Side-chain replacements in a minibinder against the Doc toxin

An arginine, projecting from a helix beside a patch of aromatic and aliphatic side chains, was the most distinctive residue of the site on the Doc (death on curing) toxin from Bacteroidota. The binder was a helical miniprotein of 88 residues. However plausible they appear, the structures and binding effects described here were all computed, and none was measured.

Target sequence: MVAKKKLKVNWTTKAAQSLENHYQRIKEKSPQSADRVRKEIFKATNELPAHPKKYQVDEYYPKGSGEIRRFFKWSYRIVYEIQEQTIDILNVIHTSQEPFTE

Starting binder sequence: SMSIFEQMMEAASDLKSKAIGTAAILIDAYIYNKYGTDDEDVKLTEEDVEEIKKIIEKAGKEAVKDGKDPKKVKEVVDKIIEVLESHQ

In the starting model, binder helix 2 lay across target Trp11, Ala16, Leu19 and Phe42, while helix 1 met target Tyr23. Both helices reached the arginine, target Arg38. Each variant was made from, and compared with, the best design so far, termed the template.

(1) I25Q replaced an isoleucine in binder helix 2 that rested against target Ala16, Leu19 and Glu20. The result was a large predicted loss, and the complex could not be modelled reliably. Burying a polar amide against a largely nonpolar surface probably cost hydration without supplying hydrogen bonds in return.

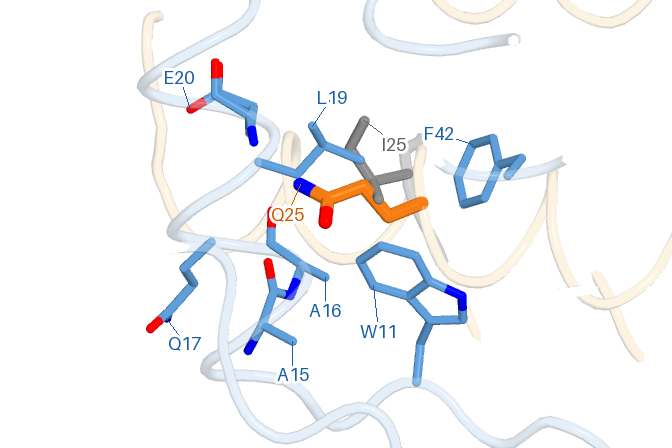
I25Q laid onto the template's pose, with the old side chain in gray, the new one in orange and target residues, including Ala16, Leu19 and Glu20, in blue. In every panel, a dashed line is a polar contact in that particular model; the discussion ignores those that don't recur across predictions.

(2) M9Q+I25M+E82K altered three binder helices. Met9 had touched target Tyr23, Ile25 had covered Ala16, Leu19 and Glu20, and Glu82 had no lasting target contact. A predicted gain made this variant the template. Met25 kept the isoleucine's partners and also reached Tyr23, Arg38 and Phe42, while Gln9 stayed against Tyr23 and hydrogen-bonded to target Glu20 and Gln24. Binder Lys18 lost its bonds to target Glu20 and Asn21. The long, flexible methionine may have filled the site better, although its contribution was not isolated.

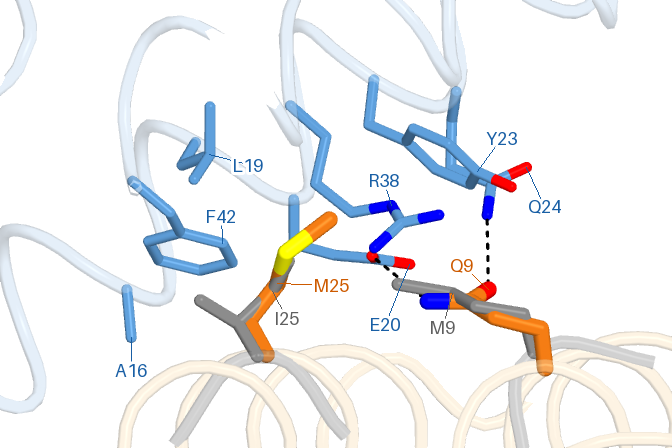
I25M and M9Q with target Ala16, Leu19, Glu20, Tyr23, Gln24, Arg38 and Phe42.

(3) F5V+G21D+P70V replaced binder Phe5, which lay against target Tyr23 and Arg38, along with Gly21, which grazed Glu20, and Pro70, a helix 4 residue with no steady partner. A large loss was predicted. Val5 only brushed Arg38, Asp21 pressed its negative charge against Glu20, Val70 skimmed target Gln17, and binder Gln9 lost its hydrogen bonds. Either the missing aromatic packing or the charge repulsion could have been responsible.

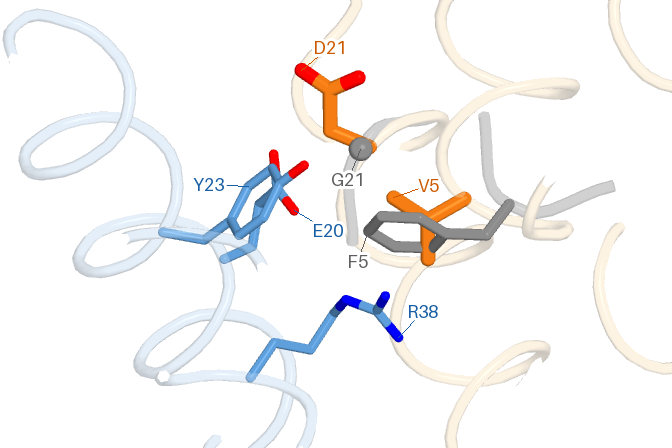
F5V and G21D with target Glu20, Tyr23 and Arg38.

(4) D28E lengthened an acidic side chain in binder helix 2 that formed a salt bridge with target Arg38 and leaned on Phe42. Predicted binding was essentially unchanged. Glu28 preserved both interactions, and binder Glu40 took over from Asp39 in pairing with target Lys39. The extra methylene apparently fitted without offering an advantage, and the template kept Asp28.

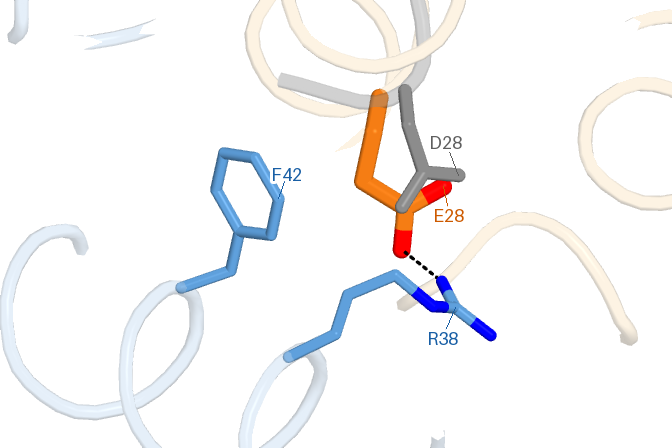
D28E beside target Arg38 and Phe42.

(5) K68H exchanged a binder loop lysine that made only glancing contact with target Gln17. Neither a gain nor a loss was predicted. His68 was similarly peripheral, and a new contact between binder Val73 and target Thr13 seemed to matter little.

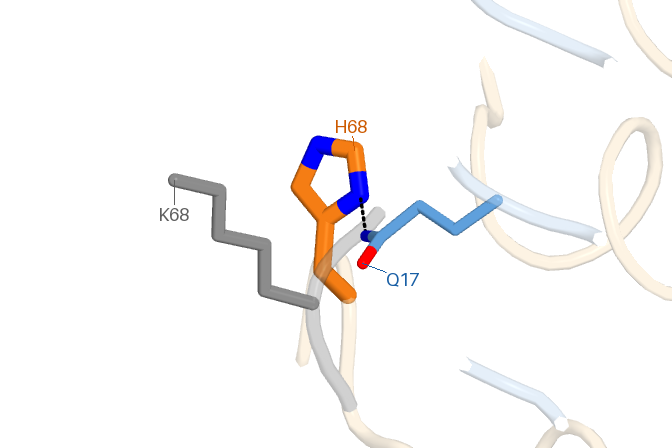
K68H near target Gln17.

(6) M25L+D28W changed binder Met25, which spanned the surface from target Ala16 to Phe42, and Asp28, the partner of Arg38 and Phe42. The pair produced a large predicted loss. Leu25 reached only Leu19, Glu20 and Arg38, while Trp28 lay over Arg38, Lys39 and Phe42 with no salt bridge. The binder shifted, and its Ala29 left target Trp11. The bulky indole may have displaced the helix, or the shorter leucine may have anchored it less well.

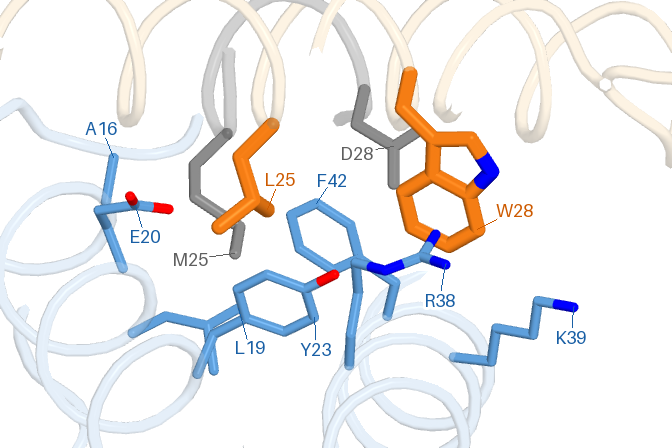
M25L and D28W among target residues including Leu19, Tyr23, Arg38, Lys39 and Phe42.

(7) T22D+Y32N affected well-separated turns of binder helix 2. Thr22 had sat against target Ala16 and Gln17, and Tyr32 against Lys39 and Phe42, with a backbone hydrogen bond to Asn46. The predicted loss was large, and no dependable binding geometry emerged. Possible causes were a carboxylate placed near Ala16 and the acidic Glu20, and the removal of an aromatic ring from Phe42.

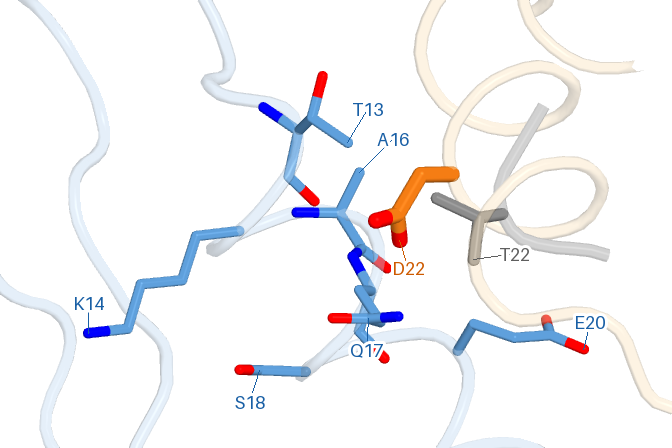
T22D laid onto the template's pose, near target Thr13, Ala16, Gln17 and Glu20.

(8) D28H put an imidazole in place of the binder carboxylate that paired with target Arg38 and touched Phe42. The prediction stayed level with the template. His28 hydrogen-bonded to Arg38 and lay against it, Lys39 and Phe42. A negative charge at this position thus appeared dispensable.

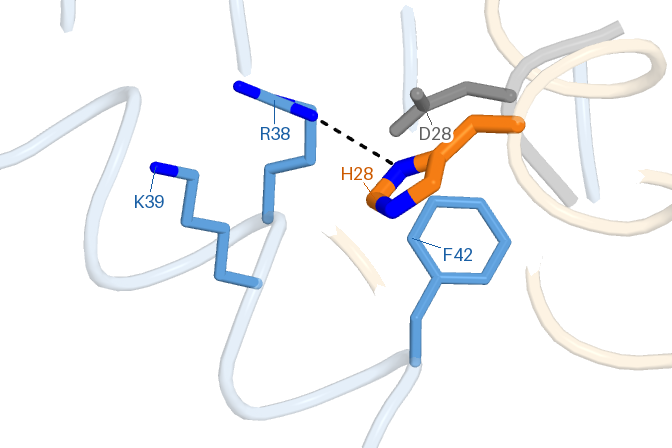
D28H with target Arg38, Lys39 and Phe42.

(9) T22S+L26M+D38Q replaced binder Thr22, in contact with target Ala16 and Gln17; Leu26, seated on Trp11 and Ala16; and the loop residue Asp38, which formed a salt bridge with target Arg38. This combination gave a predicted loss. Ser22 no longer reached Ala16, Met26 traded Trp11 for Thr13, and binder Gln38 merely skirted Arg38 and Lys39. Each replacement gave up an interaction, so any of them could have contributed.

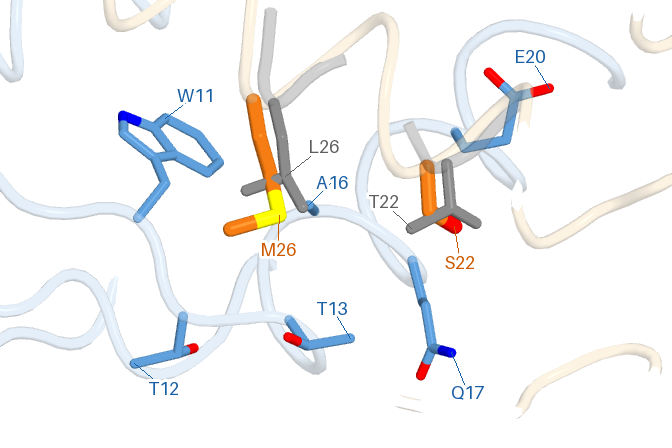
L26M and T22S with target Trp11, Thr13, Ala16 and Gln17.

(10) In Q9R+D28L+A29L, the binder residues replaced were Gln9, which engaged target Glu20, Tyr23 and Gln24; Asp28, which met Arg38 and Phe42; and Ala29, which nestled against Trp11 and Phe42. No appreciable change was predicted. Arg9 formed a salt bridge with Glu20, Leu28 retained only Phe42, and Leu29 kept the alanine's partners. Binder Met25 withdrew from Ala16 and Arg38. The new ion pair may have offset the interactions that were lost.

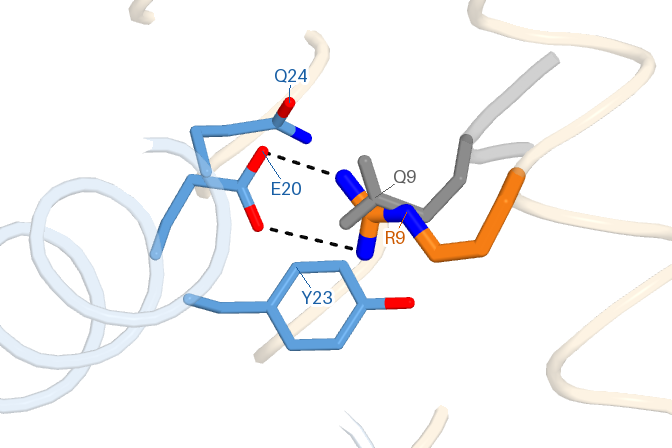
Q9R with target Glu20, Tyr23 and Gln24.

(11) A24I+E46K changed binder Ala24 in helix 2 and Glu46 in helix 3, neither of which consistently touched the target. The variant showed a predicted gain and became the template. Ile24 and Lys46 made no steady target contact either, and binder Gln9 eased away from Tyr23, so the contacts did not explain the result. An effect on the binder's own packing or overall charge was possible.

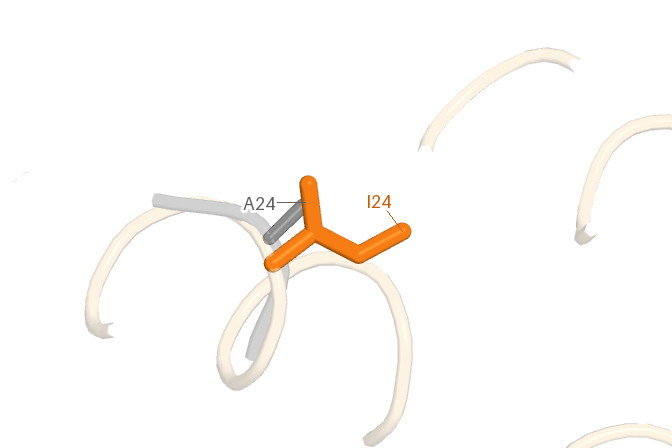
A24I, with no target residue close enough to be drawn.

(12) A29G+N33Q removed the binder methyl group facing target Trp11 and Phe42 and lengthened Asn33, which lightly touched target Val9 and Asn46. Computed binding remained about the same. Gly29 scarcely reached Phe42, whereas Gln33 lay against Val9 and hydrogen-bonded to its backbone. Closer contact with this target strand may have compensated for the missing methyl.

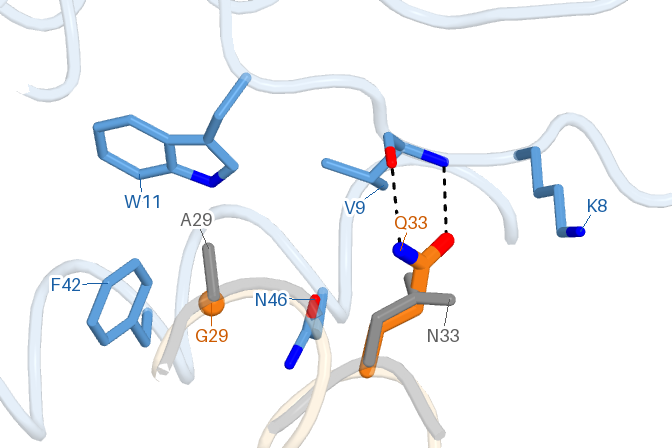
N33Q and A29G with target Val9, Trp11, Phe42 and Asn46.

(13) M25K introduced a positive charge where the binder methionine contacted target Ala16, Leu19, Glu20, Tyr23, Arg38 and Phe42. A large predicted loss followed, and the binder could not be placed with confidence. Lysine has a similar reach to methionine, but its ammonium group was probably too costly to bury, especially near Arg38. Together with I25Q, this suggested that the position needed a nonpolar side chain.

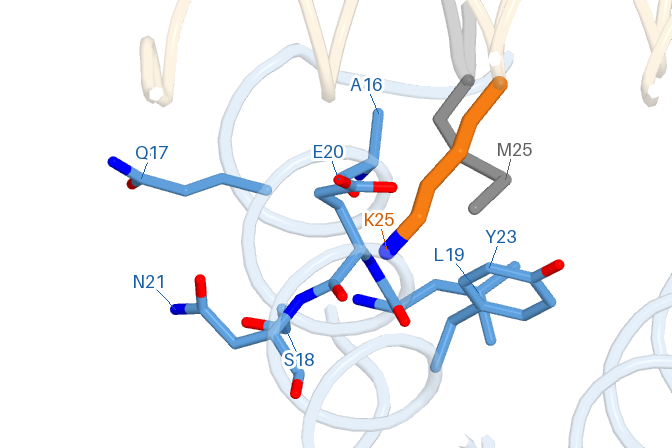
M25K laid onto the template's pose, near target Ala16, Leu19, Glu20 and Tyr23.

(14) F5D+T22Q+Y32Q replaced the binder side chains that covered target Tyr23 and Arg38 (Phe5), Ala16 and Gln17 (Thr22), and Lys39 and Phe42 (Tyr32). The outcome was a large predicted loss, with no trustworthy model of the complex. Exchanging both aromatic rings for polar groups probably stripped away nonpolar contact, although a poor fit of the longer Gln22 could not be excluded.

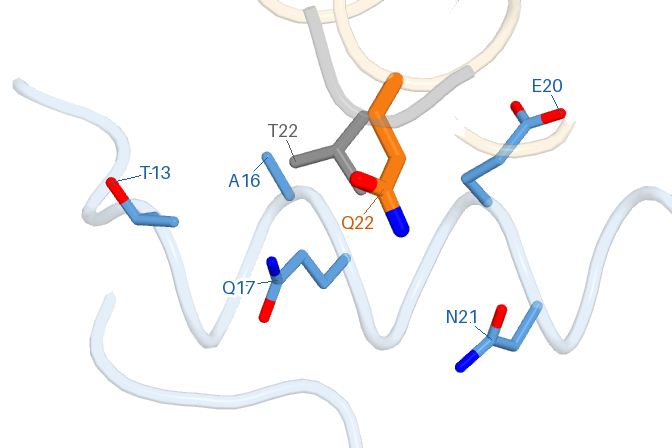
T22Q near target Thr13, Ala16, Gln17, Glu20 and Asn21.

(15) Q9R+T22V+N33Q changed binder Gln9, then hydrogen-bonded to target Gln24; Thr22, resting on Ala16 and Gln17; and Asn33, at the fringe of Val9 and Asn46. Predicted binding was comparable to the template's. Arg9 paired with Glu20 and touched Tyr23 but approached the like charge of target Lys27. Val22 kept the threonine's contacts and added Glu20, and Gln33 bonded to the Val9 backbone. Valine's resemblance to threonine suggested that shape mattered more than the hydroxyl at position 22.

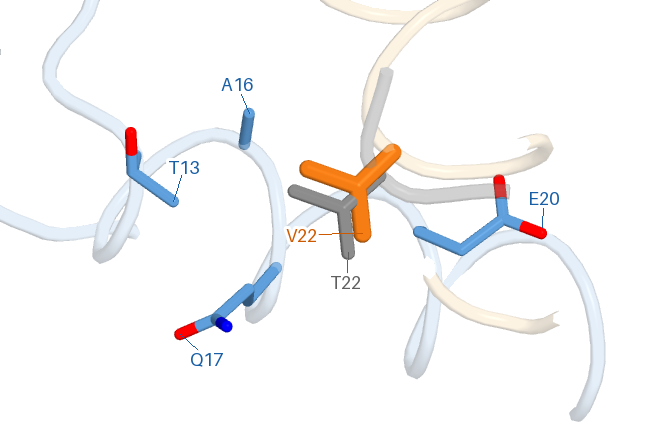
T22V with target Thr13, Ala16, Gln17 and Glu20.

(16) D28S shortened and neutralized the binder side chain that formed a salt bridge with target Arg38 and touched Phe42. A gain was predicted, and Ser28 entered the template. Its hydroxyl hydrogen-bonded to Arg38 and the Phe42 contact persisted, although binder Asp39 lost its salt bridge with target Lys39. Serine may have satisfied the arginine at a lower desolvation cost than aspartate or glutamate, and with less bulk than histidine.

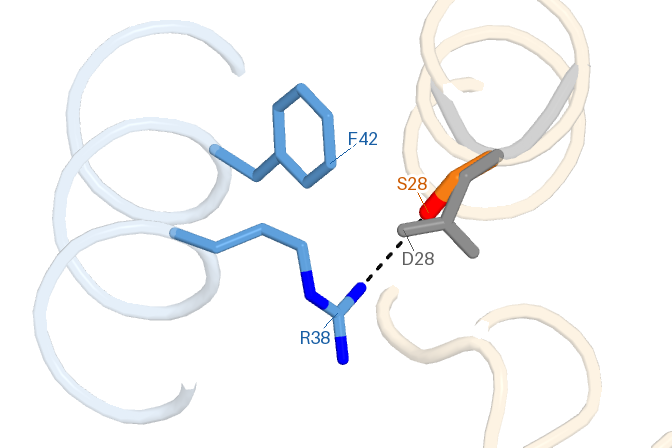
D28S beside target Arg38 and Phe42.

(17) S28L exchanged that binder serine, hydrogen-bonded to target Arg38 and adjoining Phe42, for a larger hydrocarbon side chain. This brought a predicted loss. Leu28 touched both residues but offered no hydrogen bond, while binder Met25 lost contact with Arg38, and Tyr32 with Lys39. Met25 had also left Arg38 in variant 10, so leucine may have crowded its neighbour both times, though the earlier variant had other replacements and was compared with aspartate.

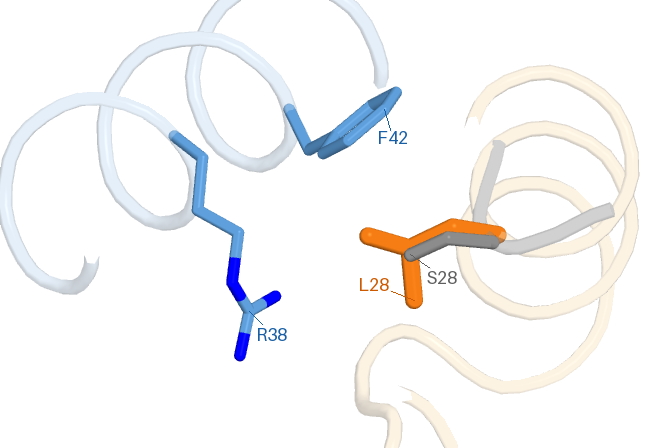
S28L beside target Arg38 and Phe42.

(18) Y32I replaced the binder tyrosine that lay along target Lys39 and Phe42 and made a backbone hydrogen bond to Asn46. The predicted effect was roughly neutral. Ile32 retained only Phe42, which binder Ser28 no longer touched. Nonpolar cover for Phe42 therefore seemed sufficient here, even without an aromatic ring.

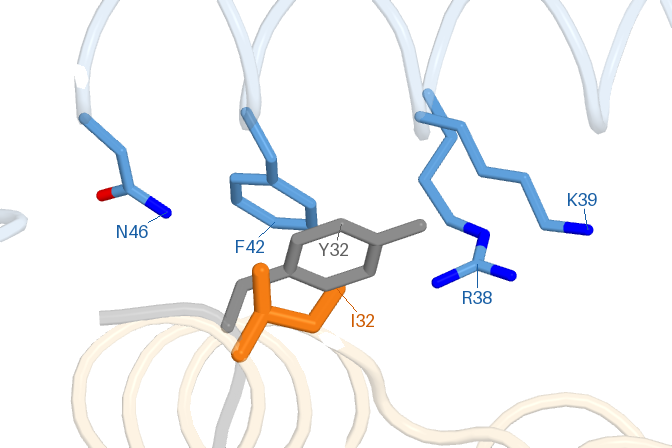
Y32I with target Arg38, Lys39, Phe42 and Asn46.

(19) L26H+A29D altered successive turns of binder helix 2, where Leu26 met target Trp11 and Ala16, and Ala29 met Trp11 and Phe42. The variant incurred a large predicted loss, and its position on the target was uncertain. An imidazole and a carboxylate were probably poorly accommodated against this aromatic surface, although their effects were not separated.

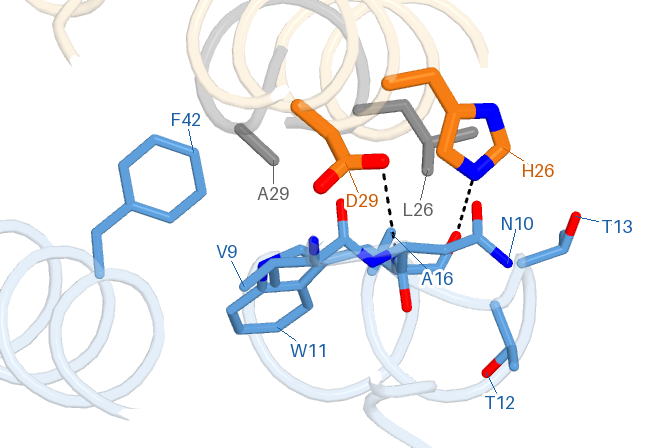
L26H and A29D near target Val9, Trp11, Ala16 and Phe42.

The best design overall was variant 16, which carried M9Q+A24I+I25M+D28S+E46K+E82K. It showed a large predicted gain over the starting binder, and its interface was modelled with confidence.

Final binder sequence: SMSIFEQMQEAASDLKSKAIGTAIMLISAYIYNKYGTDDEDVKLTKEDVEEIKKIIEKAGKEAVKDGKDPKKVKEVVDKIIKVLESHQ

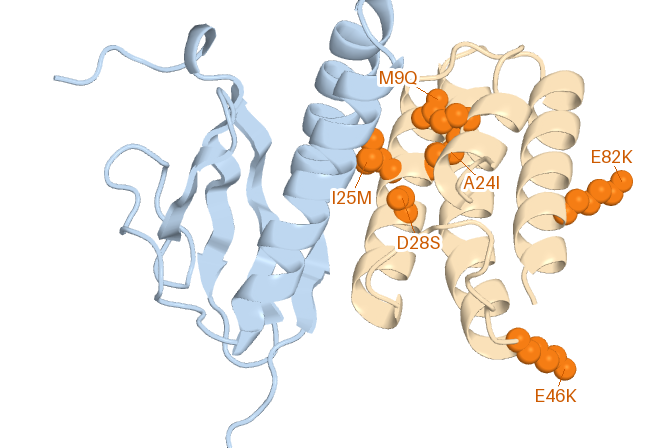
The whole final complex, with the target in pale blue, the binder in pale orange and the side chains that differ from the start as orange spheres.

Taken together, the predictions favored a nonpolar stripe along binder helix 2, bordered by polar contacts. Position 25 was central: methionine reached most widely, from target Ala16 to Phe42, and isoleucine also fitted. Leu26 and Ala29 covered target Trp11, position 22 suited a compact, branched threonine or valine against Ala16, and position 32 accepted tyrosine or isoleucine against Phe42. From helix 1, Phe5 covered target Tyr23 and Arg38. The evidence for positions 5, 22, 26 and 29 came only from combined replacements.

At the border, the predictions favored a small, neutral hydrogen-bonding partner for target Arg38 at position 28, with serine preferred to aspartate or leucine. Binder Asp38 supplied a salt bridge to the same arginine, Gln9 bonded to target Glu20 and Gln24, and Asn33 to the Val9 backbone. The clearest feature to avoid was a polar or charged side chain at position 25. Less directly, the predictions also argued against acids at positions 21 and 22 near target Glu20, tryptophan at 28, polar groups at 26, 29 or 32, and removal of the ring at position 5.